User: What is the target, and where does the antibody sit on it?

Reply: It is a HicA family toxin from a type II toxin-antitoxin system. The site spans strands, their neighboring loops and one face of a helix. All structures here are model-generated, and all effects on binding are predicted from them rather than measured.

User: The target sequence is: MGQRLPPVKWKELVKKLQQFGFSGPFIGGRHPYMVKGNLVLTIPNPHKGDIGIVLLLKILKQARINKDEWLNQ

The starting Fv, numbered sequentially along each chain rather than by an antibody scheme, is: VH: QVQLVQSGAEVKKPGASVKLSCKASGFTFSDADFSWVRQAPGQGLEWMGEIIILLDTANYAQKFQGRVTITADTSTSTAYMELSSLRSEDTAVYYCAREVNILVSRRRGLAVYAMVSWGQGTLVTVSS VL: DIQMTQSPSSLSASVGDKVTITCHASQGISIYLAWYQQKPGKAPKPLIYAASRLQSGVPSRFSGGGSGADYTLTISSLQPEDFATYYCQQSLSDPVTFGQGTKVEIK

Backbone model:
Amino acid sequence: MGQRLPPVKWKELVKKLQQFGFSGPFIGGRHPYMVKGNLVLTIPNPHKGDIGIVLLLKILKQARINKDEWLNQ
Amino acid sequence: QVQLVQSGAEVKKPGASVKLSCKASGFTFSDADFSWVRQAPGQGLEWMGEIIILLDTANYAQKFQGRVTITADTSTSTAYMELSSLRSEDTAVYYCAREVNILVSRRRGLAVYAMVSWGQGTLVTVSS
Amino acid sequence: DIQMTQSPSSLSASVGDKVTITCHASQGISIYLAWYQQKPGKAPKPLIYAASRLQSGVPSRFSGGGSGADYTLTISSLQPEDFATYYCQQSLSDPVTFGQGTKVEIK
């Protein structure tokens, strides 16, 4: 039985990505990003509301984090 | 190999709209952002806007706000730019460009956006 | 908006000459500066990103320098294939802006 992936606030996203080994956030240049090894992950800040499920899934895919790993953290 | 293949040349009358396409291959589409840049005959380069694929959100230069719409279709790996209310001054070659955030310093977490790949360009001619 | 001003607007030089093009930003842009080469009828070709880093496949005779608001592109020994127009571009903030271009002509 798969759990639904809840929306997340940008600060909560950043905090949890740090637990997965990402450094940041870095605000230099045009869009916020985080870094893990050679991986640069753009983490756009919507400024209003949560990061929705569709965007979160795209971020997790780019971060190479399985939905199950994310939910079990 | 990265490729950006743009749609063919267009001839339009003033007041019409044009929608250009930019089909991407050779990389994961959602790993990049796309800018649209135009160049009028004998003139320099002018940034029109971009789409942030992760956000499905476009940002536009204020000059084009209200006339330009930039979209993408991840299922076909294609970016689009639509420009409405065309005038003769909109006659230009329109380029799509792939932007990536390149790591410059791992220790400092410093990265820079760069337009690393450009499409071949699409000529749009607006004439009465 | 960050205005980018190139100098000179055009120049003529001989094969083997050292060519320097300058780019001035209306404010400091740190390393968020790129250079492009464009030949007639072709798309711009990326040359330099992060002010001084060569793009893959770009000959070592091209180099970039500068900091703050003032940047240079240098071609140490001009070749016939370097006949082109060169553009600088800032990527610090939206809107992305380009210099007006510098046309390099071979004498």
């Amino acid at each position: 039985m798969g759990q639904r992936l809840p929306p997340v606030k940008w600060k909560e996203l950043v905090k949890k990505l740090q637990q997965f080994g990402f450094s940041g956030p870095f605000i230099g240049g045009r869009h916020p990003y985080m870094v893990k090894g050679n991986l640069v992950l753009t983490i756009p800040n919507p400024h209003k509301g949560d990061i929705g499920i569709v965007l979160l899934l795209k971020i997790l895919k780019q971060a190479r984090i399985n939905k199950d790993e994310w939910l079990n953290q | 190999q990265v490729q950006l293949v743009q749609s063919g040349a267009e001839v339009k009358k003033p007041g019409a709209s044009v929608k250009l396409s930019c089909k991407a291959s050779g990389f994961t589409f959602s790993d990049a952002d796309f800018s649209w840049v135009r160049q009028a005959p004998g003139q320099g380069l002018e940034w029109m806007g971009e789409i942030i694929i992760l956000l499905d959100t476009a940002n536009y230069a204020q000059k084009f706000q209200g006339r330009v719409t930039i979209t993408a279709d991840t299922s076909t790996s294609t970016a689009y730019m639509e420009l409405s209310s065309l005038r003769s001054e909109d006659t230009a070659v329109y380029y799509c460009a792939r932007e990536v955030n390149i790591l410059v310093s791992r220790r400092r977490g410093l990265a820079v956006y760069a337009m690393v790949s450009w499409g071949q360009g699409t000529l749009v001619t607006v004439s009465s | 908006d960050i205005q980018m001003t190139q100098s000179p607007s055009s120049l003529s030089a001989s094969v083997g000459d050292k060519v320097t093009i300058t780019c001035h930003a209306s404010q400091g842009i740190s390393i968020y500066l790129a250079w492009y080469q464009q030949k007639p009828g072709k798309a711009p070709k990326p040359l330099i990103y992060a002010a001084s880093r060569l793009q893959s496949g770009v000959p070592s005779r091209f180099s970039g320098g500068g900091s703050g608001a003032d940047y240079t592109l240098t071609i140490s020994s001009l070749q016939p294939e370097d006949f082109a127009t060169y553009y600088c571009q800032q990527s610090l903030s939206d809107p992305v802006t380009f210099g007006q271009g510098t046309k390099v002509e071979i004498k």

With that as the baseline, take heavy L to Q at position 55 and R to T at position 108. The leucine, in CDR-H2, rests on target P44 and L55; the arginine, in CDR-H3, grazes target F26. True or false: this mutant would favor binding.

Reply: True, by prediction, so it becomes the baseline. Heavy Q55 keeps target P44 but leaves target L55, while heavy T108 still grazes F26. The contacts don't explain the gain, and neither mutation can be credited alone.

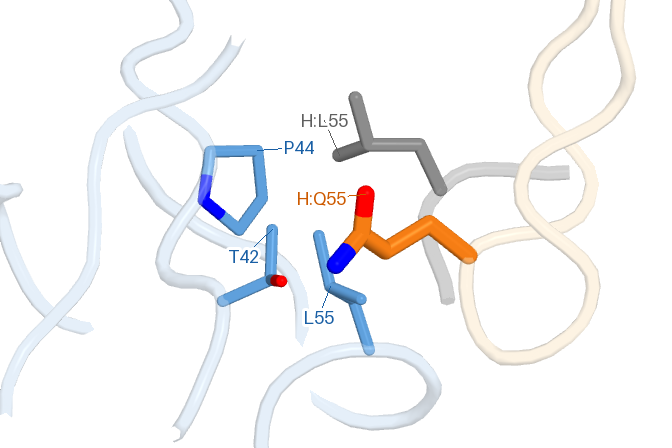
Heavy L to Q at position 55, with the old side chain gray, the new one orange, and target T42, P44 and L55 blue. Here and below, any dashes link polar atoms that lie close in one sampled model; the text goes by what most predictions agree on, which may be fewer bonds.

User: Heavy R106 in CDR-H3 lies against target G37 and hydrogen-bonds to N38. How does R to N at position 106 change affinity?

Reply: Predicted affinity is about the same, so the baseline stays. Asparagine bonds to target N38 and the G37 backbone, and heavy D31 gains a hydrogen bond to target Q62. A neutral polar group apparently serves this target loop as well as a charged one.

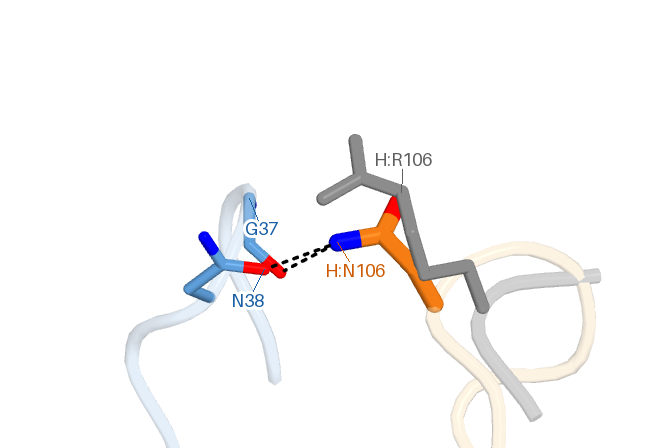
Heavy R to N at position 106, with target G37 and N38.

User: Heavy R to K at position 106, beside that same loop: good idea or bad idea?

Reply: Neither, really. Predicted binding holds steady, and the baseline stands. Lysine touches target G37 without bonding to N38, suggesting that bond contributes little.

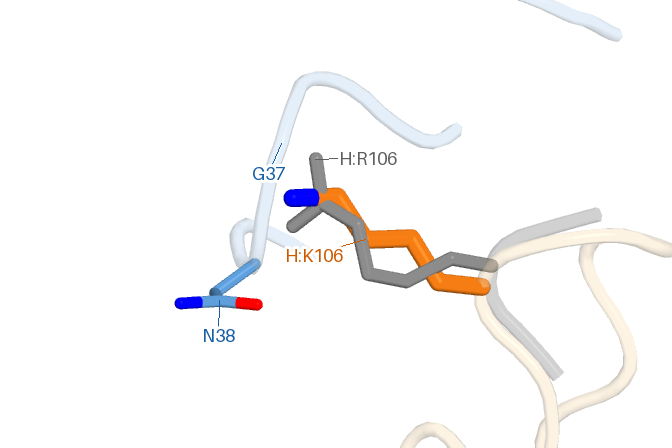
Heavy R to K at position 106, with target G37 and N38.

User: Take heavy L to F at position 54, Q to L at position 55 and T to S at position 108, plus light D to S at position 94. Heavy L54 touches target K58 and Q62, heavy Q55 meets P44, heavy T108 grazes F26, and light D94 salt-bridges R30. True or false: these would favor binding.

Reply: False; they are predicted to disfavor it and are dropped. The mutant cannot be placed reliably on the target, so its contacts are unknown. Removing an acidic partner of target R30 is one possible cause.

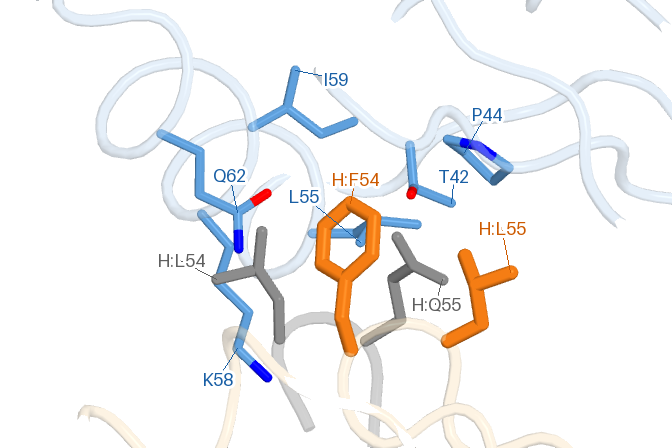
Heavy L to F at position 54 and Q to L at position 55, with target P44, L55, K58 and Q62.

User: Heavy D31 in CDR-H1 has no lasting contact, and heavy N101 in CDR-H3 touches target V40. How do D to F at position 31 and N to R at position 101 change affinity?

Reply: They raise predicted affinity, giving a new baseline. Heavy F31 lies against K61 and Q62 on the target helix. Heavy R101 meets target Y33 and V40 and hydrogen-bonds to T42 and the H31 backbone. Heavy Y113 trades its bond to target T42 for contact with R30. Both the ring's broad surface and arginine's long reach plausibly help.

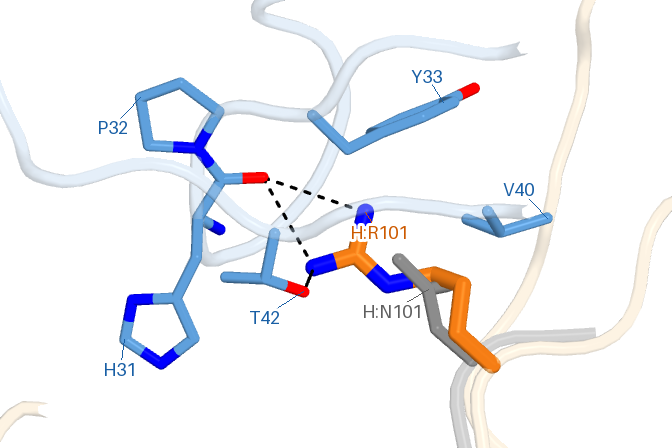
Heavy N to R at position 101, with target H31, Y33, V40 and T42.

User: Replacing those helix and strand partners, heavy F to N at position 31 and R to K at position 101: good idea or bad idea?

Reply: Bad idea; predicted binding drops, and the baseline stays. Heavy N31 has no stable contact, and heavy K101 keeps target Y33 and V40 without the hydrogen bonds. Either loss could be responsible.

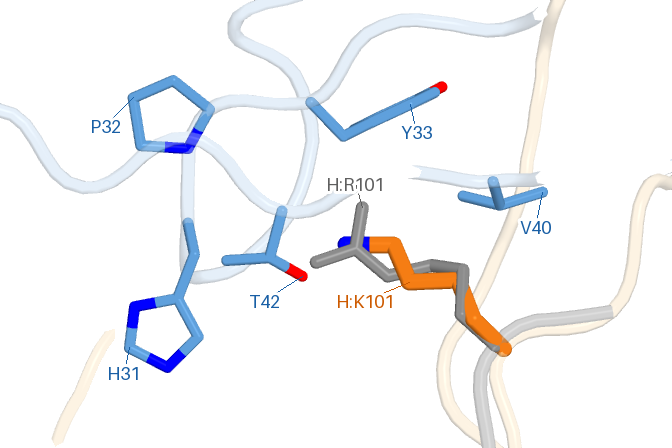
Heavy R to K at position 101, with target H31, Y33, V40 and T42.

User: Heavy F31 touches the helix, while heavy A111 in CDR-H3 nestles against target Y33 and V40, with a backbone hydrogen bond to Y33. True or false: F to V at position 31 with A to V at position 111 would favor binding.

Reply: False; modelled binding weakens, so neither is kept. Heavy V31 loses the helix. Heavy V111 retains alanine's contacts, but heavy R101 loses target H31 and Y33, perhaps through crowding. New bonds from heavy Q55 and Y113 to the target backbone apparently don't compensate.

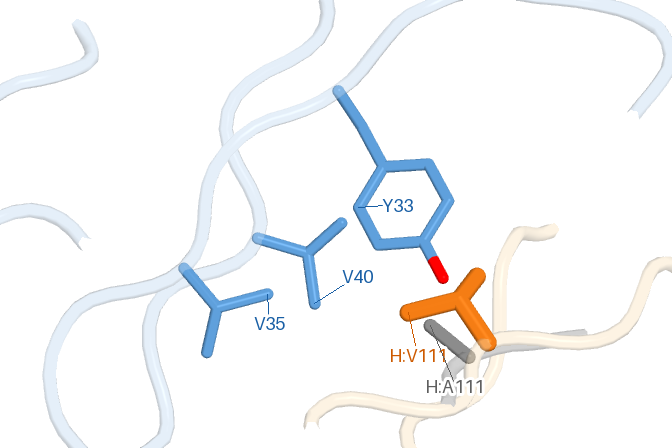
Heavy A to V at position 111, with target Y33, V35 and V40.

User: Heavy L54 in CDR-H2 now rests on target K58 and I59. How does L to Y at position 54 change affinity?

Reply: It is expected to change little, so leucine stays. Tyrosine keeps those partners, adds target L41, T42 and Q62, and hydrogen-bonds to the T42 backbone. Heavy Q55 loses target P44, however, so gains and costs may cancel.

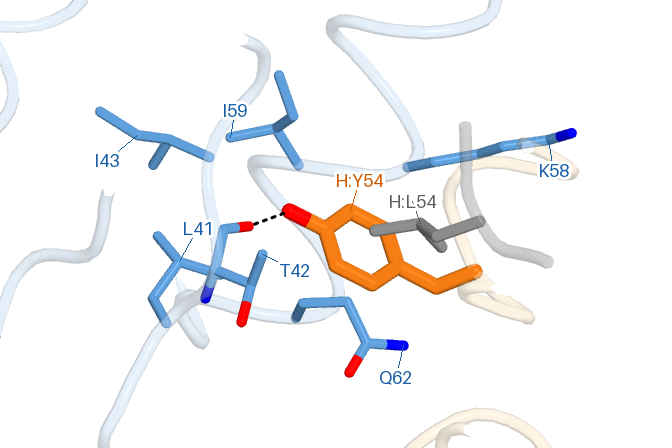
Heavy L to Y at position 54, with target L41, T42, K58, I59 and Q62.

User: Heavy A114 in CDR-H3 makes no consistent target contact. A to L at position 114: good idea or bad idea?

Reply: Good idea; predicted affinity rises, and this becomes the baseline. Leucine doesn't engage the target either, and heavy Y113 loses target H31, so the contacts offer no explanation. The larger side chain might brace the antibody loop.

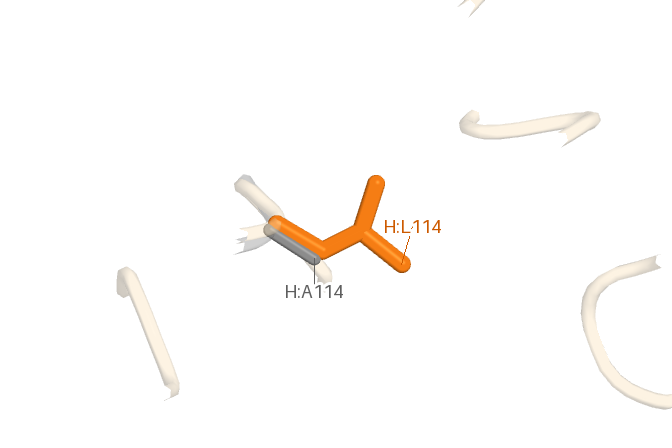
Heavy A to L at position 114, with no target residue near enough to draw.

User: Heavy S35 in CDR-H1 brushes target R30, and heavy G109 in CDR-H3 has a backbone hydrogen bond to target Y33. True or false: S to Q at position 35 with G to Y at position 109 would favor binding.

Reply: False; computed binding is essentially unaffected, and the baseline stands. Heavy Q35 hydrogen-bonds to target R30. Heavy Y109 keeps the backbone bond and covers target S23, F26 and V35. Heavy Y113 regains target H31, while heavy R106 loses G37. The cost of burying polar groups may offset the added contact.

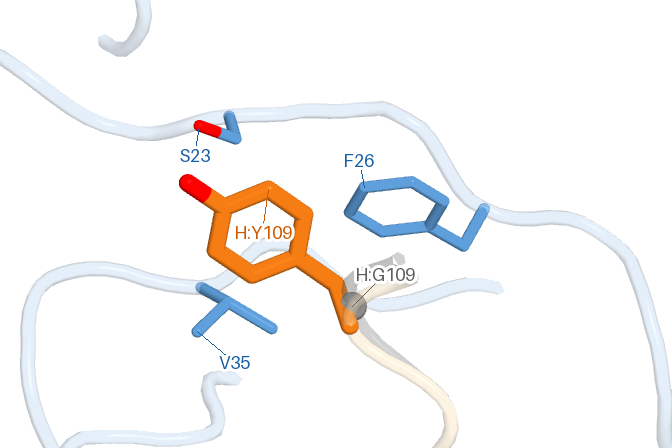
Heavy G to Y at position 109, with target S23, F26 and V35.

User: In this baseline, heavy F31 touches target K61 and Q62, and heavy R101 meets target Y33, V40 and the H31 backbone. How do F to N at position 31 and R to K at position 101 change affinity here?

Reply: They lower predicted affinity sharply and are discarded. Heavy N31 only skims target Q62. Heavy K101 keeps target Y33 and V40 but bonds to T42 instead of H31, and heavy L54 loses target I59. The new bond seems a poor substitute for what is lost.

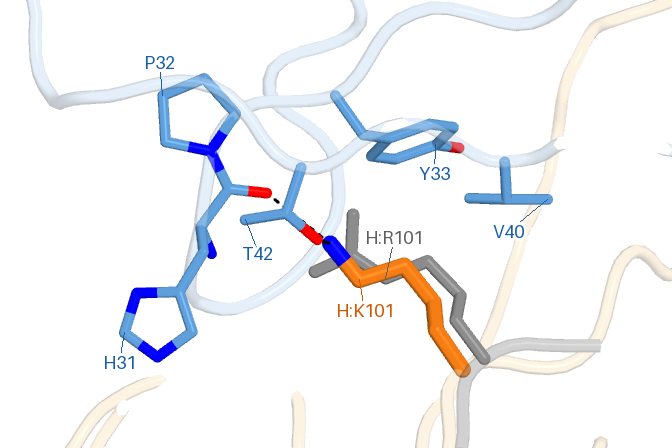
Heavy R to K at position 101, with target H31, Y33, V40 and T42.

User: Take heavy S to A at position 30, I to V at position 53 and R to K at position 106, plus light Y to N at position 32. Of these CDR residues, only heavy R106 now has steady partners, target G37 and N38. Good idea or bad idea?

Reply: Good idea; modelled affinity rises, and all four enter the baseline. Heavy K106 bonds to target N38 but leaves G37, and the others remain unengaged. Lysine alone is neutral in an earlier baseline, so indirect effects on loop shape may matter, but the contacts don't settle it.

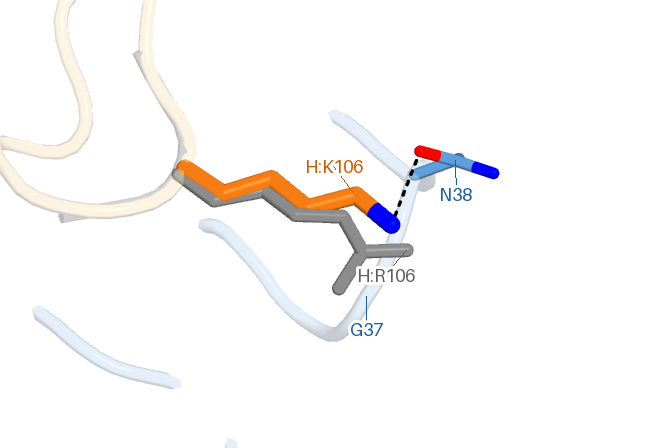
Heavy R to K at position 106, with target G37 and N38.

User: Heavy I52 in CDR-H2 leans on target H31, and heavy L110 in CDR-H3 grazes target Y33. True or false: I to M at position 52 with L to D at position 110 would favor binding.

Reply: False; predicted binding falls steeply, so the baseline stays. Both positions keep their contacts, and heavy Q55 gains target L55, but heavy L54 loses target I59 and heavy A111 loses V40. Flexible methionine or the new charge may unsettle neighboring packing.

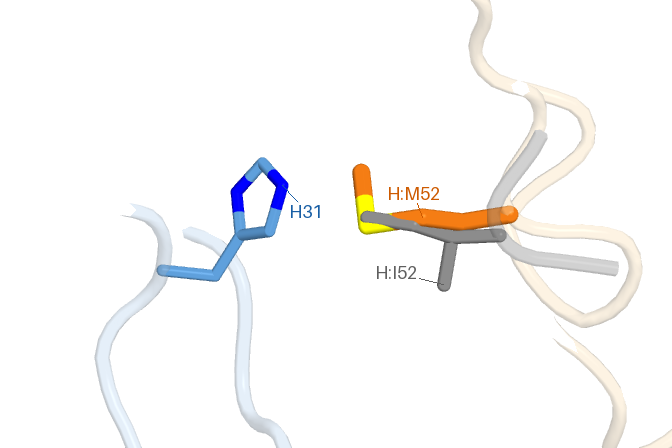
Heavy I to M at position 52, with target H31.

User: Consider heavy F to T at position 31, R to M at position 101 and Y to E at position 113, plus light L to N at position 92. Heavy F31 and R101 have their helix and strand contacts, heavy Y113 lies against target R30, and light L92 bonds to R30 backbone to backbone. How does affinity change?

Reply: It is predicted to fall, so none is kept. Heavy E113 salt-bridges target R30, but heavy T31 retains only target Q62. Heavy M101 keeps its packing without the bond to target H31, and light N92 merely brushes target G28 through R30. Heavy E50 and L54 also lose some packing. These losses probably outweigh the added salt bridge.

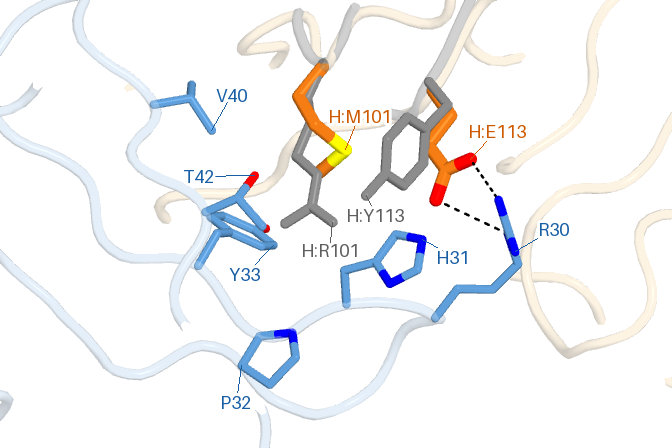
Heavy R to M at position 101 and Y to E at position 113, with target R30, H31, Y33 and V40.

User: In CDR-L3, light S93 skims target R30 and light D94 salt-bridges it. S to F at position 93 with D to E at position 94: good idea or bad idea?

Reply: Neither; expected binding holds steady, as does the baseline. Light F93 brushes target G28 and R30, and light E94 only grazes R30. That salt bridge may be dispensable because heavy E50 and E99 also pair with this arginine.

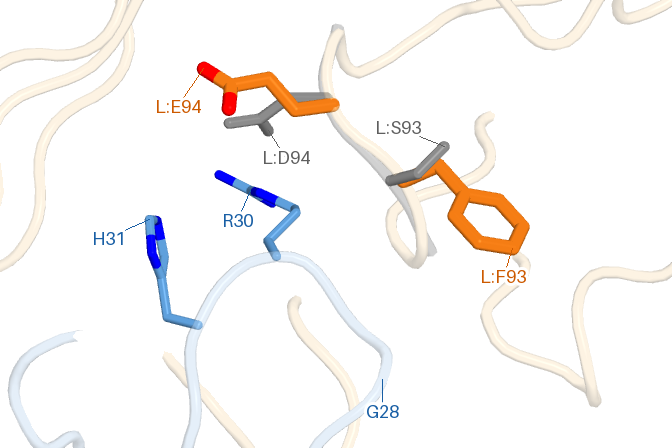
Light D to E at position 94 and S to F at position 93, with target G28, R30 and H31.

User: Take heavy Q to S at position 55, T to F at position 108 and G to A at position 109, plus light D to Q at position 94. Heavy Q55 now bonds to the target I43 backbone and touches P44; the others meet target F26, Y33 and R30, respectively. True or false: these would favor binding.

Reply: False; they strongly disfavor it in the prediction and are dropped. Heavy S55 touches target P44 and L55 but loses the I43 bond, and light Q94 meets target R30 without a salt bridge. Heavy F108 still grazes target F26, heavy A109 adds F26 and V35, and heavy E50 and L54 lose some packing. The lost polar interactions may contribute, though none is isolated.

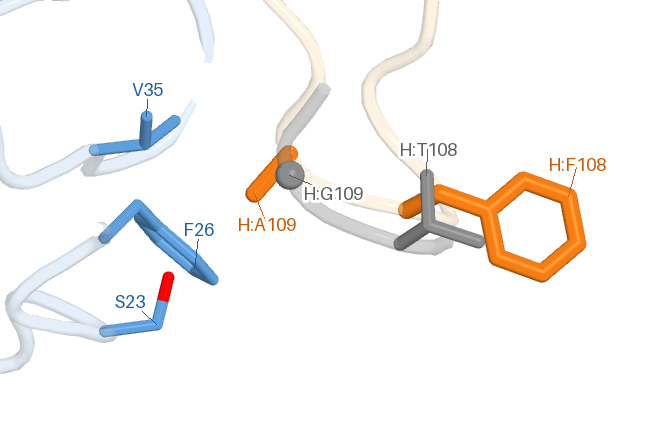
Heavy G to A at position 109 and T to F at position 108, with target S23, F26 and V35.

User: Heavy Q55 and R101 bond to the target backbone at I43 and H31, respectively. How do Q to L at position 55 and R to K at position 101 change affinity?

Reply: They greatly lower computed affinity, so the baseline stays. Lysine preserves arginine's contacts. Leucine touches target P44 and L55, but its side chain cannot hydrogen-bond, and heavy E50 and L54 lose packing against target H31 and I59. That points toward the loss of glutamine, without clearing lysine.

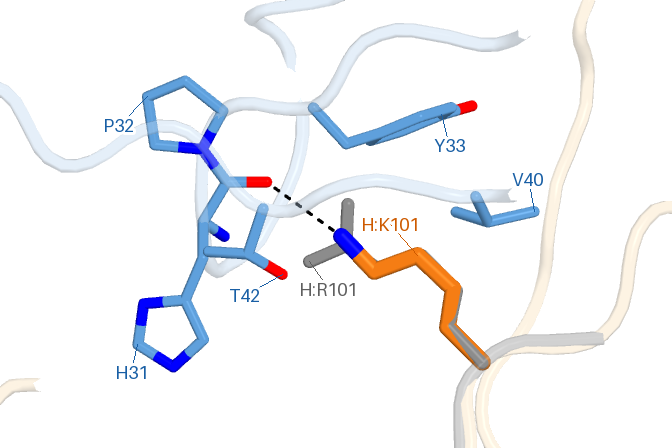
Heavy R to K at position 101, with target H31, Y33, V40 and T42.

User: Heavy L54 still rests on target K58 and I59. L to F at position 54 alone: good idea or bad idea?

Reply: Bad idea; predicted binding drops sharply, and leucine stays. Phenylalanine leaves those residues for target T42 and Q62. Tyrosine, tolerated in an earlier baseline, keeps them and adds a hydrogen bond, so the likely problem is lost helix packing rather than ring size alone.

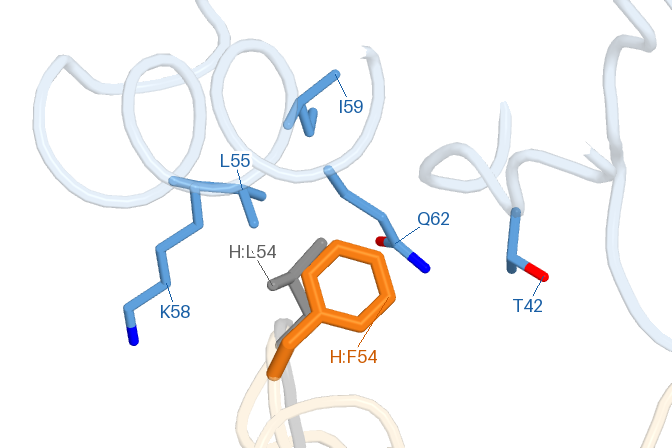
Heavy L to F at position 54, with target T42, K58, I59 and Q62.

User: Which design is best overall?

Reply: The current baseline, predicted to bind far better than the start. It carries heavy A30, F31, V53, Q55, R101, K106, T108 and L114, plus light N32.

Its sequence is: VH: QVQLVQSGAEVKKPGASVKLSCKASGFTFAFADFSWVRQAPGQGLEWMGEIIVLQDTANYAQKFQGRVTITADTSTSTAYMELSSLRSEDTAVYYCAREVRILVSKRTGLAVYLMVSWGQGTLVTVSS VL: DIQMTQSPSSLSASVGDKVTITCHASQGISINLAWYQQKPGKAPKPLIYAASRLQSGVPSRFSGGGSGADYTLTISSLQPEDFATYYCQQSLSDPVTFGQGTKVEIK

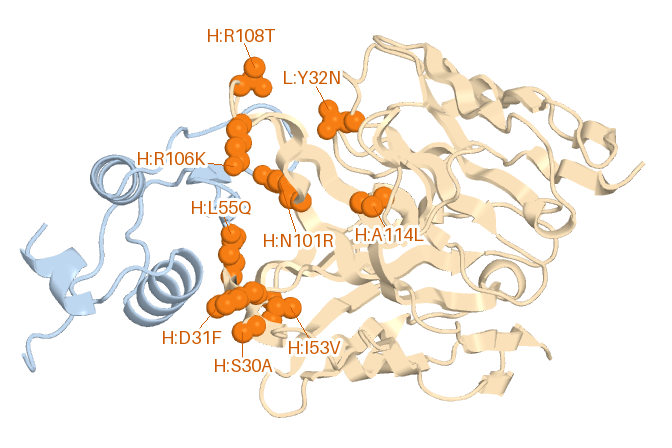
The whole final complex, with the target pale blue, the binder pale orange and side chains that differ from the start as orange spheres.

User: What does this target want from a binder?

Reply: The predictions favor an acidic setting for target R30, supplied by heavy E50 and E99 and light D94, though the last appears replaceable by glutamate. Heavy Y113 and light V96 flank that arginine, and heavy I52 meets target H31. Along the target helix, they favor nonpolar packing: aromatic heavy F31 against K61 and Q62, and heavy L54 against K58 and I59.

They also favor long polar side chains that reach the target backbone, heavy Q55 to I43 and heavy R101 to H31. On the strands, heavy L103 and small A111 cover target V40, while the backbones of heavy G109 and A111 bond to target Y33. Heavy position 106 accepts several polar residues.

The clearest thing to avoid is phenylalanine at heavy position 54. Combined mutants also argue against replacing heavy F31, Q55 or R101, and against pairing heavy M52 with D110. Extra contact alone does not reliably improve predicted binding, especially when it displaces existing packing or hydrogen bonds.